Recognition of an HMA domain-containing protein by an antibody Fv

The target is an HMA domain-containing protein from Leisingera sp. ANG-M7, and the sequence used here may represent just one domain of it. Its site combines helix, loop and strand, and the binder is an antibody Fv of 238 residues.

Target sequence: MSIVGWRPGVRTIDLINKVKDLKSCRLGVAKREVDLLLASGDFQIGFEIDADDWEEVVRELNSIGVDVEISEGN

Starting design: VH: EVQLVESGPALVKPTQTLTLTCSFSGFSLSDSRVSVSWIRQPPGKALEWLALIANVDGNDYITYSSSLKTRLTISKDTSKSQVVLTMTNMDPVDTATYYCARSYGRGENGRAPLDLWGRGTLVTVSS VL: QPVLTQPPSASGTPGQRVTISCSGSSSNIGSNSVSWYQQVPGTAPKLLIYGNSNRRSGVPDRFSGSKSATSASLAISGLQSEDEADYYCAARDSSEDGDLVFGGGTKLTVL

At the site, a helical stretch including D35, L36, L38, A39 and S40 runs into a loop from G41 to Q44, with W6 and T12 nearby. The starting heavy chain mainly meets the helix and the beginning of the loop, while the light chain meets D42, F43 and Q44. All structures and binding effects described here are predicted by computation, and none is measured in a laboratory.

Binder residues are marked heavy-chain or light-chain, and unmarked residues belong to the target. Numbering runs sequentially along each chain, not by an antibody scheme. Each variant is made from and compared with the reference, the best design so far.

1. Predicted affinity for the variant with heavy-chain Y61->V and G105->P goes up. The tyrosine lies against D35, L36 and A39, whereas valine reaches only D35. Proline meets W6, S40 and G41, where glycine has no lasting contact. The pose shifts, bringing heavy-chain R33 to W6, T12 and L38. Proline may both fill space and stiffen CDR-H3, although its effect cannot be separated from the valine's. Both mutations are carried forward.

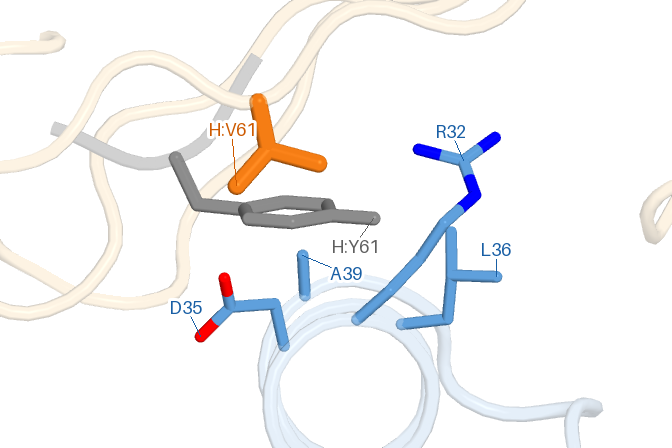
Heavy-chain Y61->V beside target R32, D35, L36 and A39, with the old side chain gray, the new one orange and target residues blue. In every panel, a dashed line is a polar contact in that particular model; the description keeps to bonds found in a majority of the models.

2. In the variant with heavy-chain S103->K and P113->Y, the binder's modelled hold on the target is much weaker. Lysine replaces a glancing contact with a hydrogen bond to the S40 backbone and a salt bridge to D42. Tyrosine, however, loses the proline's packing against D42, and the shifted binder gives up its hydrogen bonds to T12. The larger side chains may crowd this surface. The reference stands.

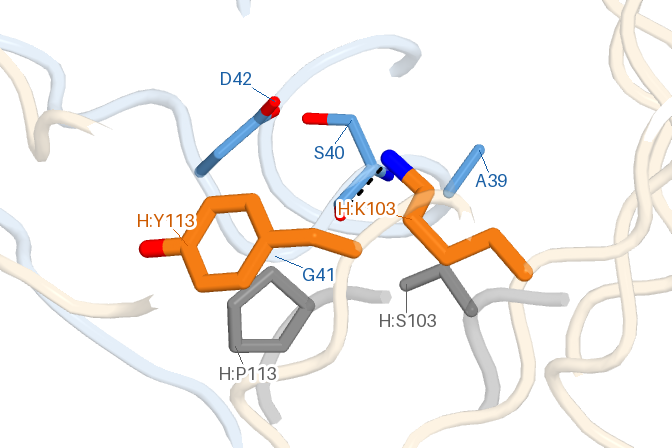
Heavy-chain S103->K and P113->Y beside target A39, S40, G41 and D42.

3. Heavy-chain V61->L with light-chain G98->A is a predicted improvement on the reference. Leucine keeps the valine's contact with D35 and extends to L36. Alanine rests against L36 and F43, where glycine only grazes F43. Both chains thus add nonpolar surface around L36, which plausibly shields it better from water. Both mutations enter the reference.

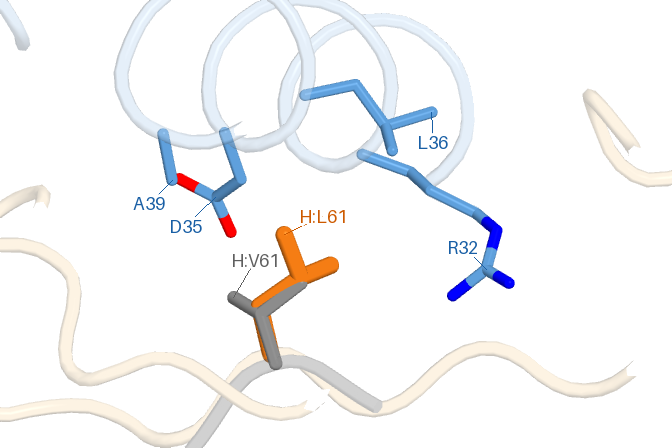
Heavy-chain V61->L beside target R32, D35, L36 and A39.

4. The binder bearing heavy-chain V56->D and light-chain S33->Y is expected to stick far worse than the reference. No reliable pose emerges, so the new contacts are unknown. The valine lies against D35 and L38, where a carboxylate could meet repulsion, and tyrosine may be too large for the serine's place beside G41, D42 and Q44. Neither mutation is kept.

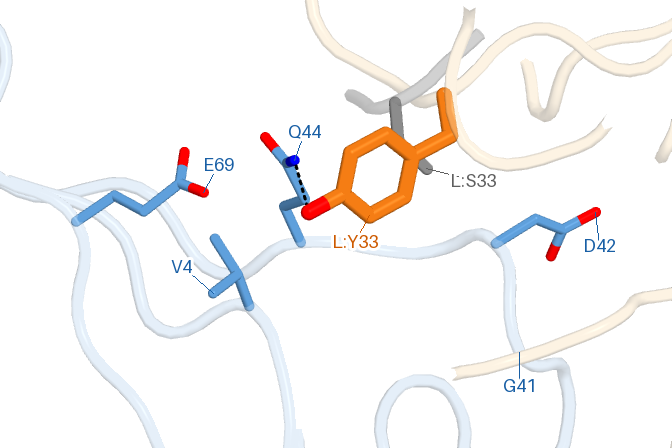
Light-chain S33->Y with target V4, G41, D42, Q44 and E69.

5. The change is heavy-chain V56->R with light-chain N32->G, and the computed hold is much looser. Arginine forms a salt bridge with D35 and a hydrogen bond to its backbone, but lacks the valine's contact with L38. Glycine loses the asparagine's hydrogen bond to the Q44 backbone. Pairing charges apparently fails to repay these losses, and the variant is set aside.

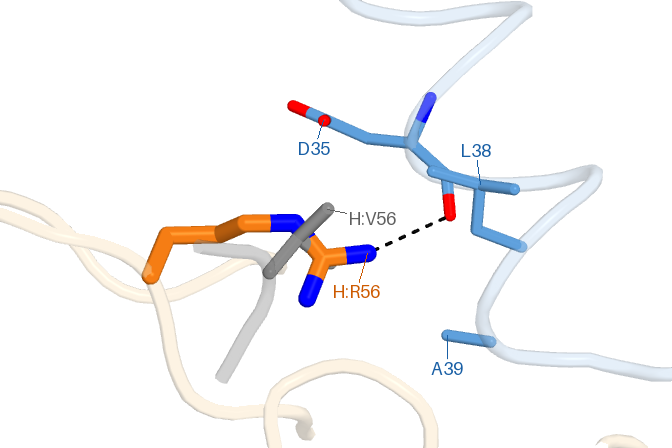
Heavy-chain V56->R near target D35, L38 and A39, with the old binder laid onto the new pose.

6. Against the target, heavy-chain A54->G and L61->I make for a binder of about the same predicted affinity. Glycine removes only a marginal contact with A39. Isoleucine covers D35 and L36 as leucine does and also reaches R32, suggesting that either isomer can serve here. The reference is retained.

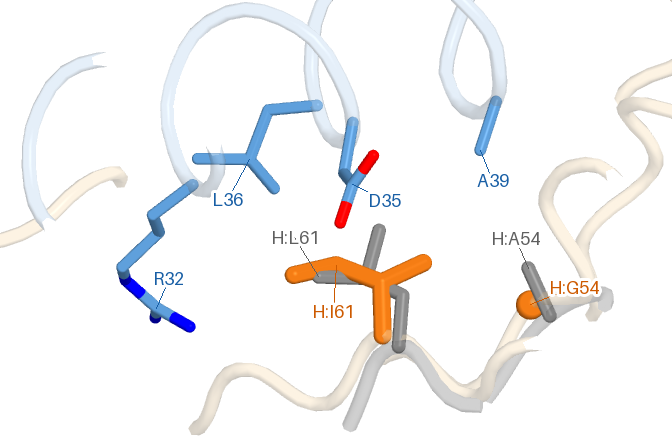
Heavy-chain L61->I and A54->G beside target R32, D35, L36 and A39.

7. Predicted affinity for the variant with heavy-chain S35->G and light-chain R92->H goes down sharply. Glycine loses the serine's packing against A39 and its hydrogen bond to that backbone. Histidine stays against F43 and bonds to S40, but the arginine's salt bridge with D42 disappears. New contacts from light-chain S33 to D42 and Q44 seem insufficient compensation, and both mutations are dropped.

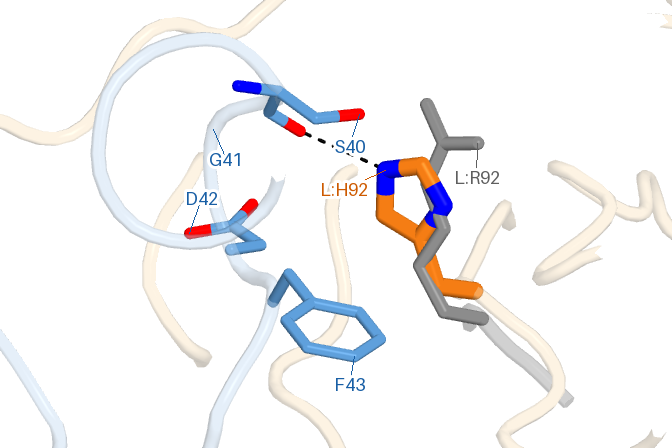
Light-chain R92->H beside target S40, G41, D42 and F43.

8. In the variant with heavy-chain P113->H and light-chain N32->F, the predicted hold is far weaker. The binder cannot be placed with confidence, so any explanation rests on the reference. There, proline sits against G41 and D42, perhaps with little room to spare, and asparagine gives the Q44 backbone a hydrogen bond that a phenyl ring cannot supply. The reference stays.

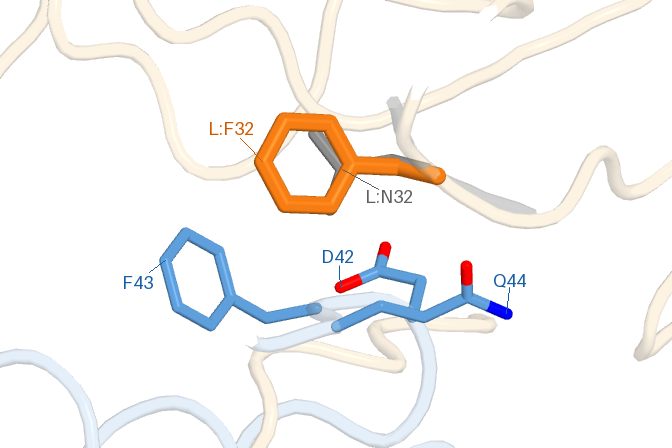
Light-chain N32->F near target D42, F43 and Q44, with the variant laid onto the earlier design's pose.

9. Heavy-chain L61->I and R111->P with light-chain S31->N is a large predicted regression from the reference. Proline touches W6 and G41, but forfeits the arginine's contact with G5 and salt bridge to D67. Isoleucine here trades L36 for A39, and asparagine, like serine, only brushes Q44. Since isoleucine is tolerated in variant 6, replacing the arginine is the likeliest cause. Nothing is carried forward.

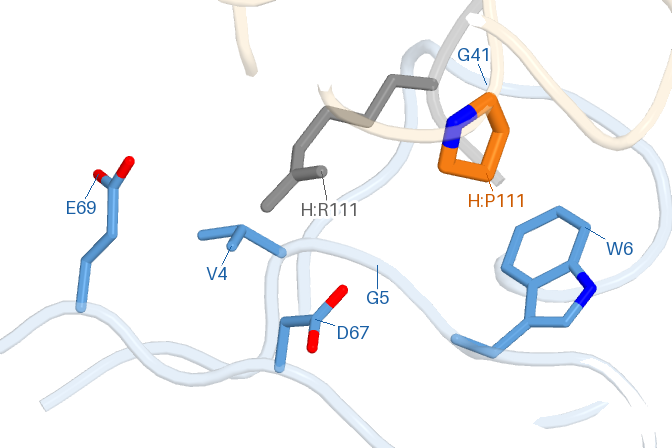
Heavy-chain R111->P with target V4, G5, W6, G41, D67 and E69.

10. The binder bearing heavy-chain V56->K and light-chain R92->Y is modelled to stick much worse than the reference. In a shifted pose, lysine merely skims V10, T12 and L38, losing the valine's fit against the helix. Tyrosine contacts L36, S40 and F43 but cannot pair charges with D42. Its broader packing apparently does not offset what is lost, so the reference holds.

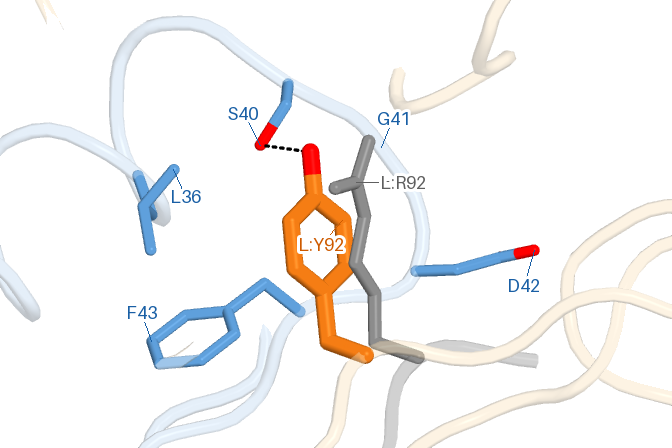
Light-chain R92->Y beside target L36, S40, G41, D42 and F43.

11. With heavy-chain S35->G and light-chain S31->G, the computed hold becomes looser. The light-chain position is peripheral to Q44 both before and after, while the heavy-chain glycine again removes the hydrogen bond to the A39 backbone. Together with variant 7, this suggests that the heavy-chain serine is a useful anchor. Neither glycine is adopted.

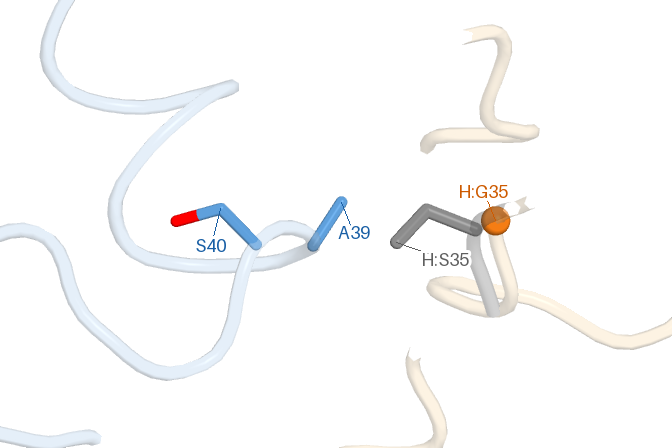
Heavy-chain S35->G beside target A39 and S40.

12. Heavy-chain L61->Y and P113->R make for a far worse predicted binder. The new contacts alone do not explain this: tyrosine covers R32, D35 and L36, and arginine keeps the proline's partners while adding a hydrogen bond to the G41 backbone. Other heavy-chain contacts with A39 and S40 vanish, however, so the added bulk may disturb the surrounding fit. The reference is unchanged.

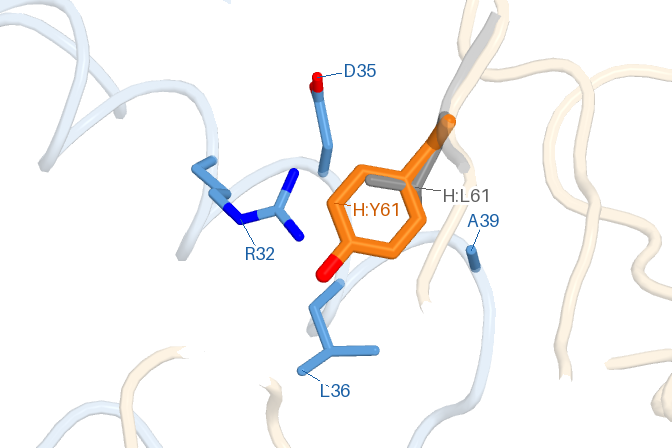
Heavy-chain L61->Y beside target R32, D35, L36 and A39.

13. Predicted affinity for the variant with heavy-chain L61->V and light-chain L100->V goes down. The light-chain position remains at the fringe of D42, but the heavy-chain valine falls short of L36. Hydrogen bonds to R32 and S40 also lapse elsewhere. As in variant 3, the leucine's extra reach appears useful, and the reference keeps both leucines.

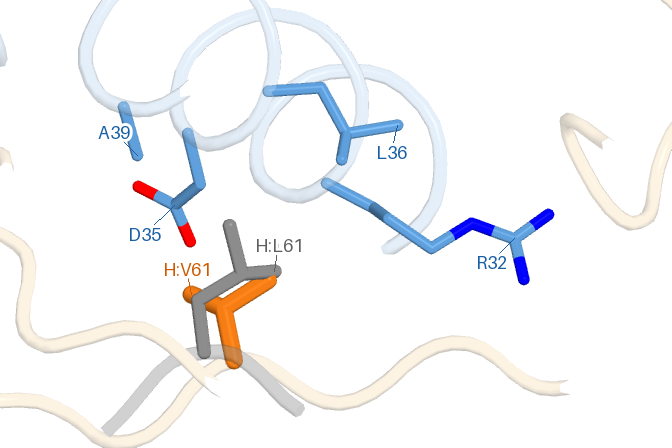
Heavy-chain L61->V beside target R32, D35, L36 and A39.

14. In the variant with light-chain S31->H and S33->N, the modelled hold is weaker. Both serines make only faint contact, whereas histidine lies against G46 and asparagine packs and hydrogen-bonds with Q44. These added contacts do not account for the decline. The serines stay.

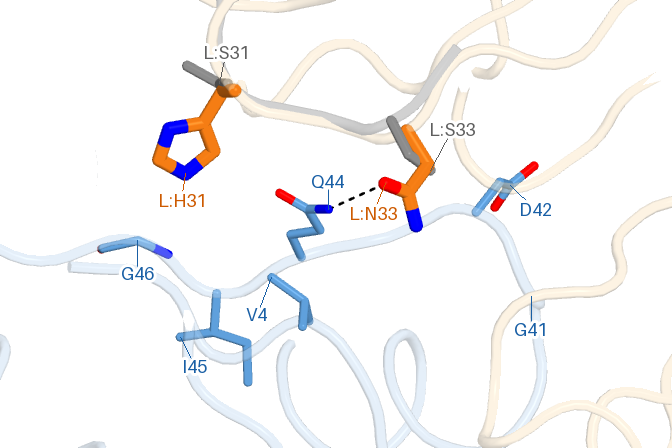
Light-chain S33->N and S31->H with target V4, G41, D42, Q44, I45 and G46.

15. Heavy-chain P105->Y with light-chain S33->N is a steep computed regression from the reference. Tyrosine lies against W6 and bonds to its backbone, but leaves the proline's seat on A39 and G41. Contacts with L38 and S40 are lost too. Asparagine again bonds to Q44, so the larger fall than in variant 14 tentatively implicates the tyrosine. The variant is discarded.

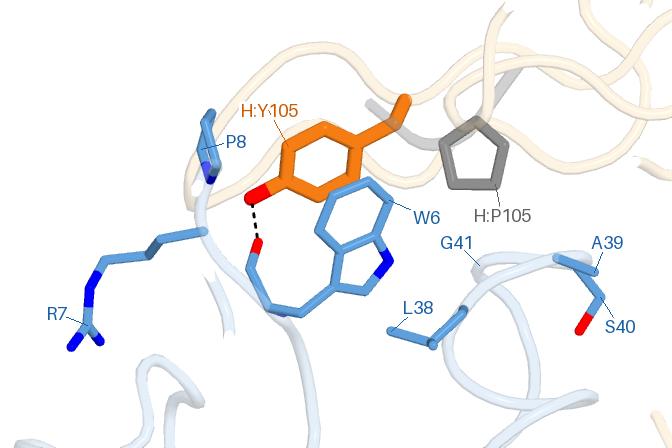
Heavy-chain P105->Y with target W6, R7, P8, L38, A39, S40 and G41.

16. The binder bearing heavy-chain R111->S and light-chain L100->A is predicted to stick far worse than the reference. Serine only grazes G41 and F43, abandoning G5 and the D67 salt bridge, and the pose shifts. Alanine loses a slight contact with D42. Read with variant 9, this points to a need for the arginine's length and charge. Neither mutation is retained.

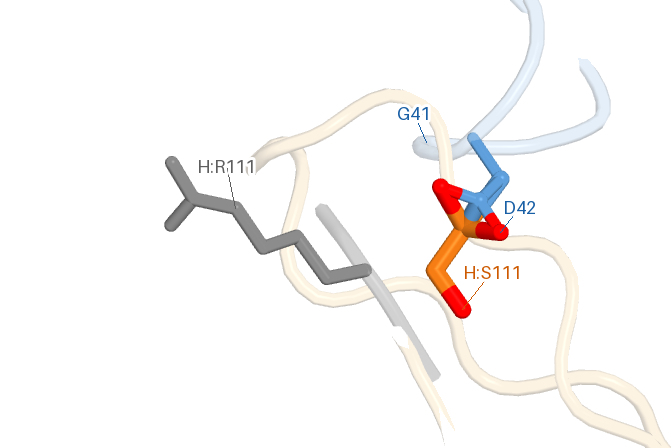
Heavy-chain R111->S near target G41 and D42, with the old binder laid onto the new pose.

17. The change is heavy-chain R106->G, P113->G and L114->M, and the computed hold is tighter. The glycines give up most of the arginine's contact with W6 and the proline's packing against G41 and D42. Methionine, like leucine, has no persistent target contact. Meanwhile heavy-chain G110 gains a backbone-to-backbone hydrogen bond with W6, heavy-chain P105 settles against W6, and heavy-chain T63 bonds to R32. A more pliable CDR-H3 may let the main chain approach more closely. All three mutations are kept.

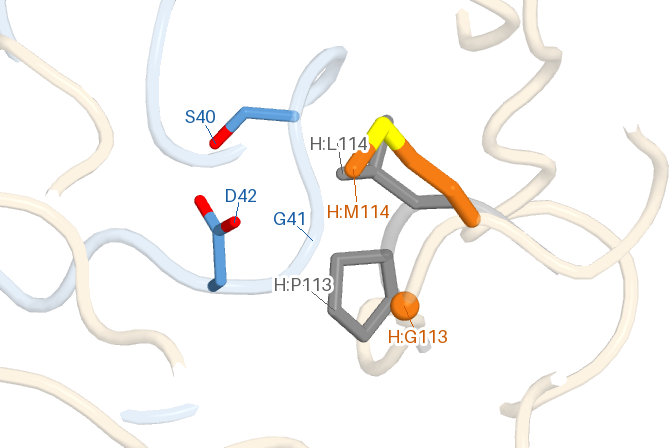
Heavy-chain P113->G and L114->M with target S40, G41 and D42.

Variant 17 is the best design overall, with a confidently modelled interface and far better predicted binding than the start. It carries heavy-chain Y61->L, G105->P, R106->G, P113->G and L114->M, together with light-chain G98->A.

Final design: VH: EVQLVESGPALVKPTQTLTLTCSFSGFSLSDSRVSVSWIRQPPGKALEWLALIANVDGNDLITYSSSLKTRLTISKDTSKSQVVLTMTNMDPVDTATYYCARSYPGGENGRAGMDLWGRGTLVTVSS VL: QPVLTQPPSASGTPGQRVTISCSGSSSNIGSNSVSWYQQVPGTAPKLLIYGNSNRRSGVPDRFSGSKSATSASLAISGLQSEDEADYYCAARDSSEDADLVFGGGTKLTVL

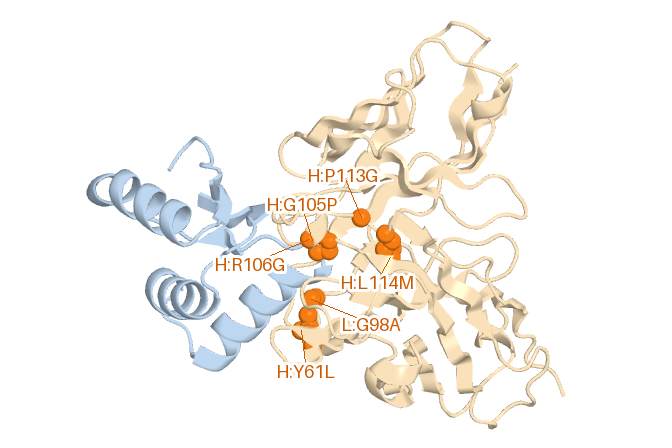
The whole final complex, with the target pale blue, the binder pale orange and side chains that differ from the start as orange spheres.

Because every variant combines mutations, the preferences of single positions remain inferences. Along the target helix, the predictions favor modest nonpolar side chains: valine at heavy-chain 56 against D35, leucine or perhaps isoleucine at heavy-chain 61 to reach L36, and alanine at light-chain 98, also against L36. Proline at heavy-chain 105 suits the surface formed by W6, A39 and G41.

Around this packing, they favor arginine at light-chain 92 for D42 and at heavy-chain 111 for D67, with heavy-chain S35 and light-chain N32 bonding to the backbones of A39 and Q44. A glycine-rich CDR-H3 completes the fit by pairing its own backbone with those of W6 and G41.

The predictions argue against charge at heavy-chain 56, bulky residues at heavy-chain 105 and 113, larger side chains at light-chain 31 and 33, and removal of the polar anchors. On this surface, a new salt bridge or hydrogen bond seems a poor trade when it disturbs the fit around it.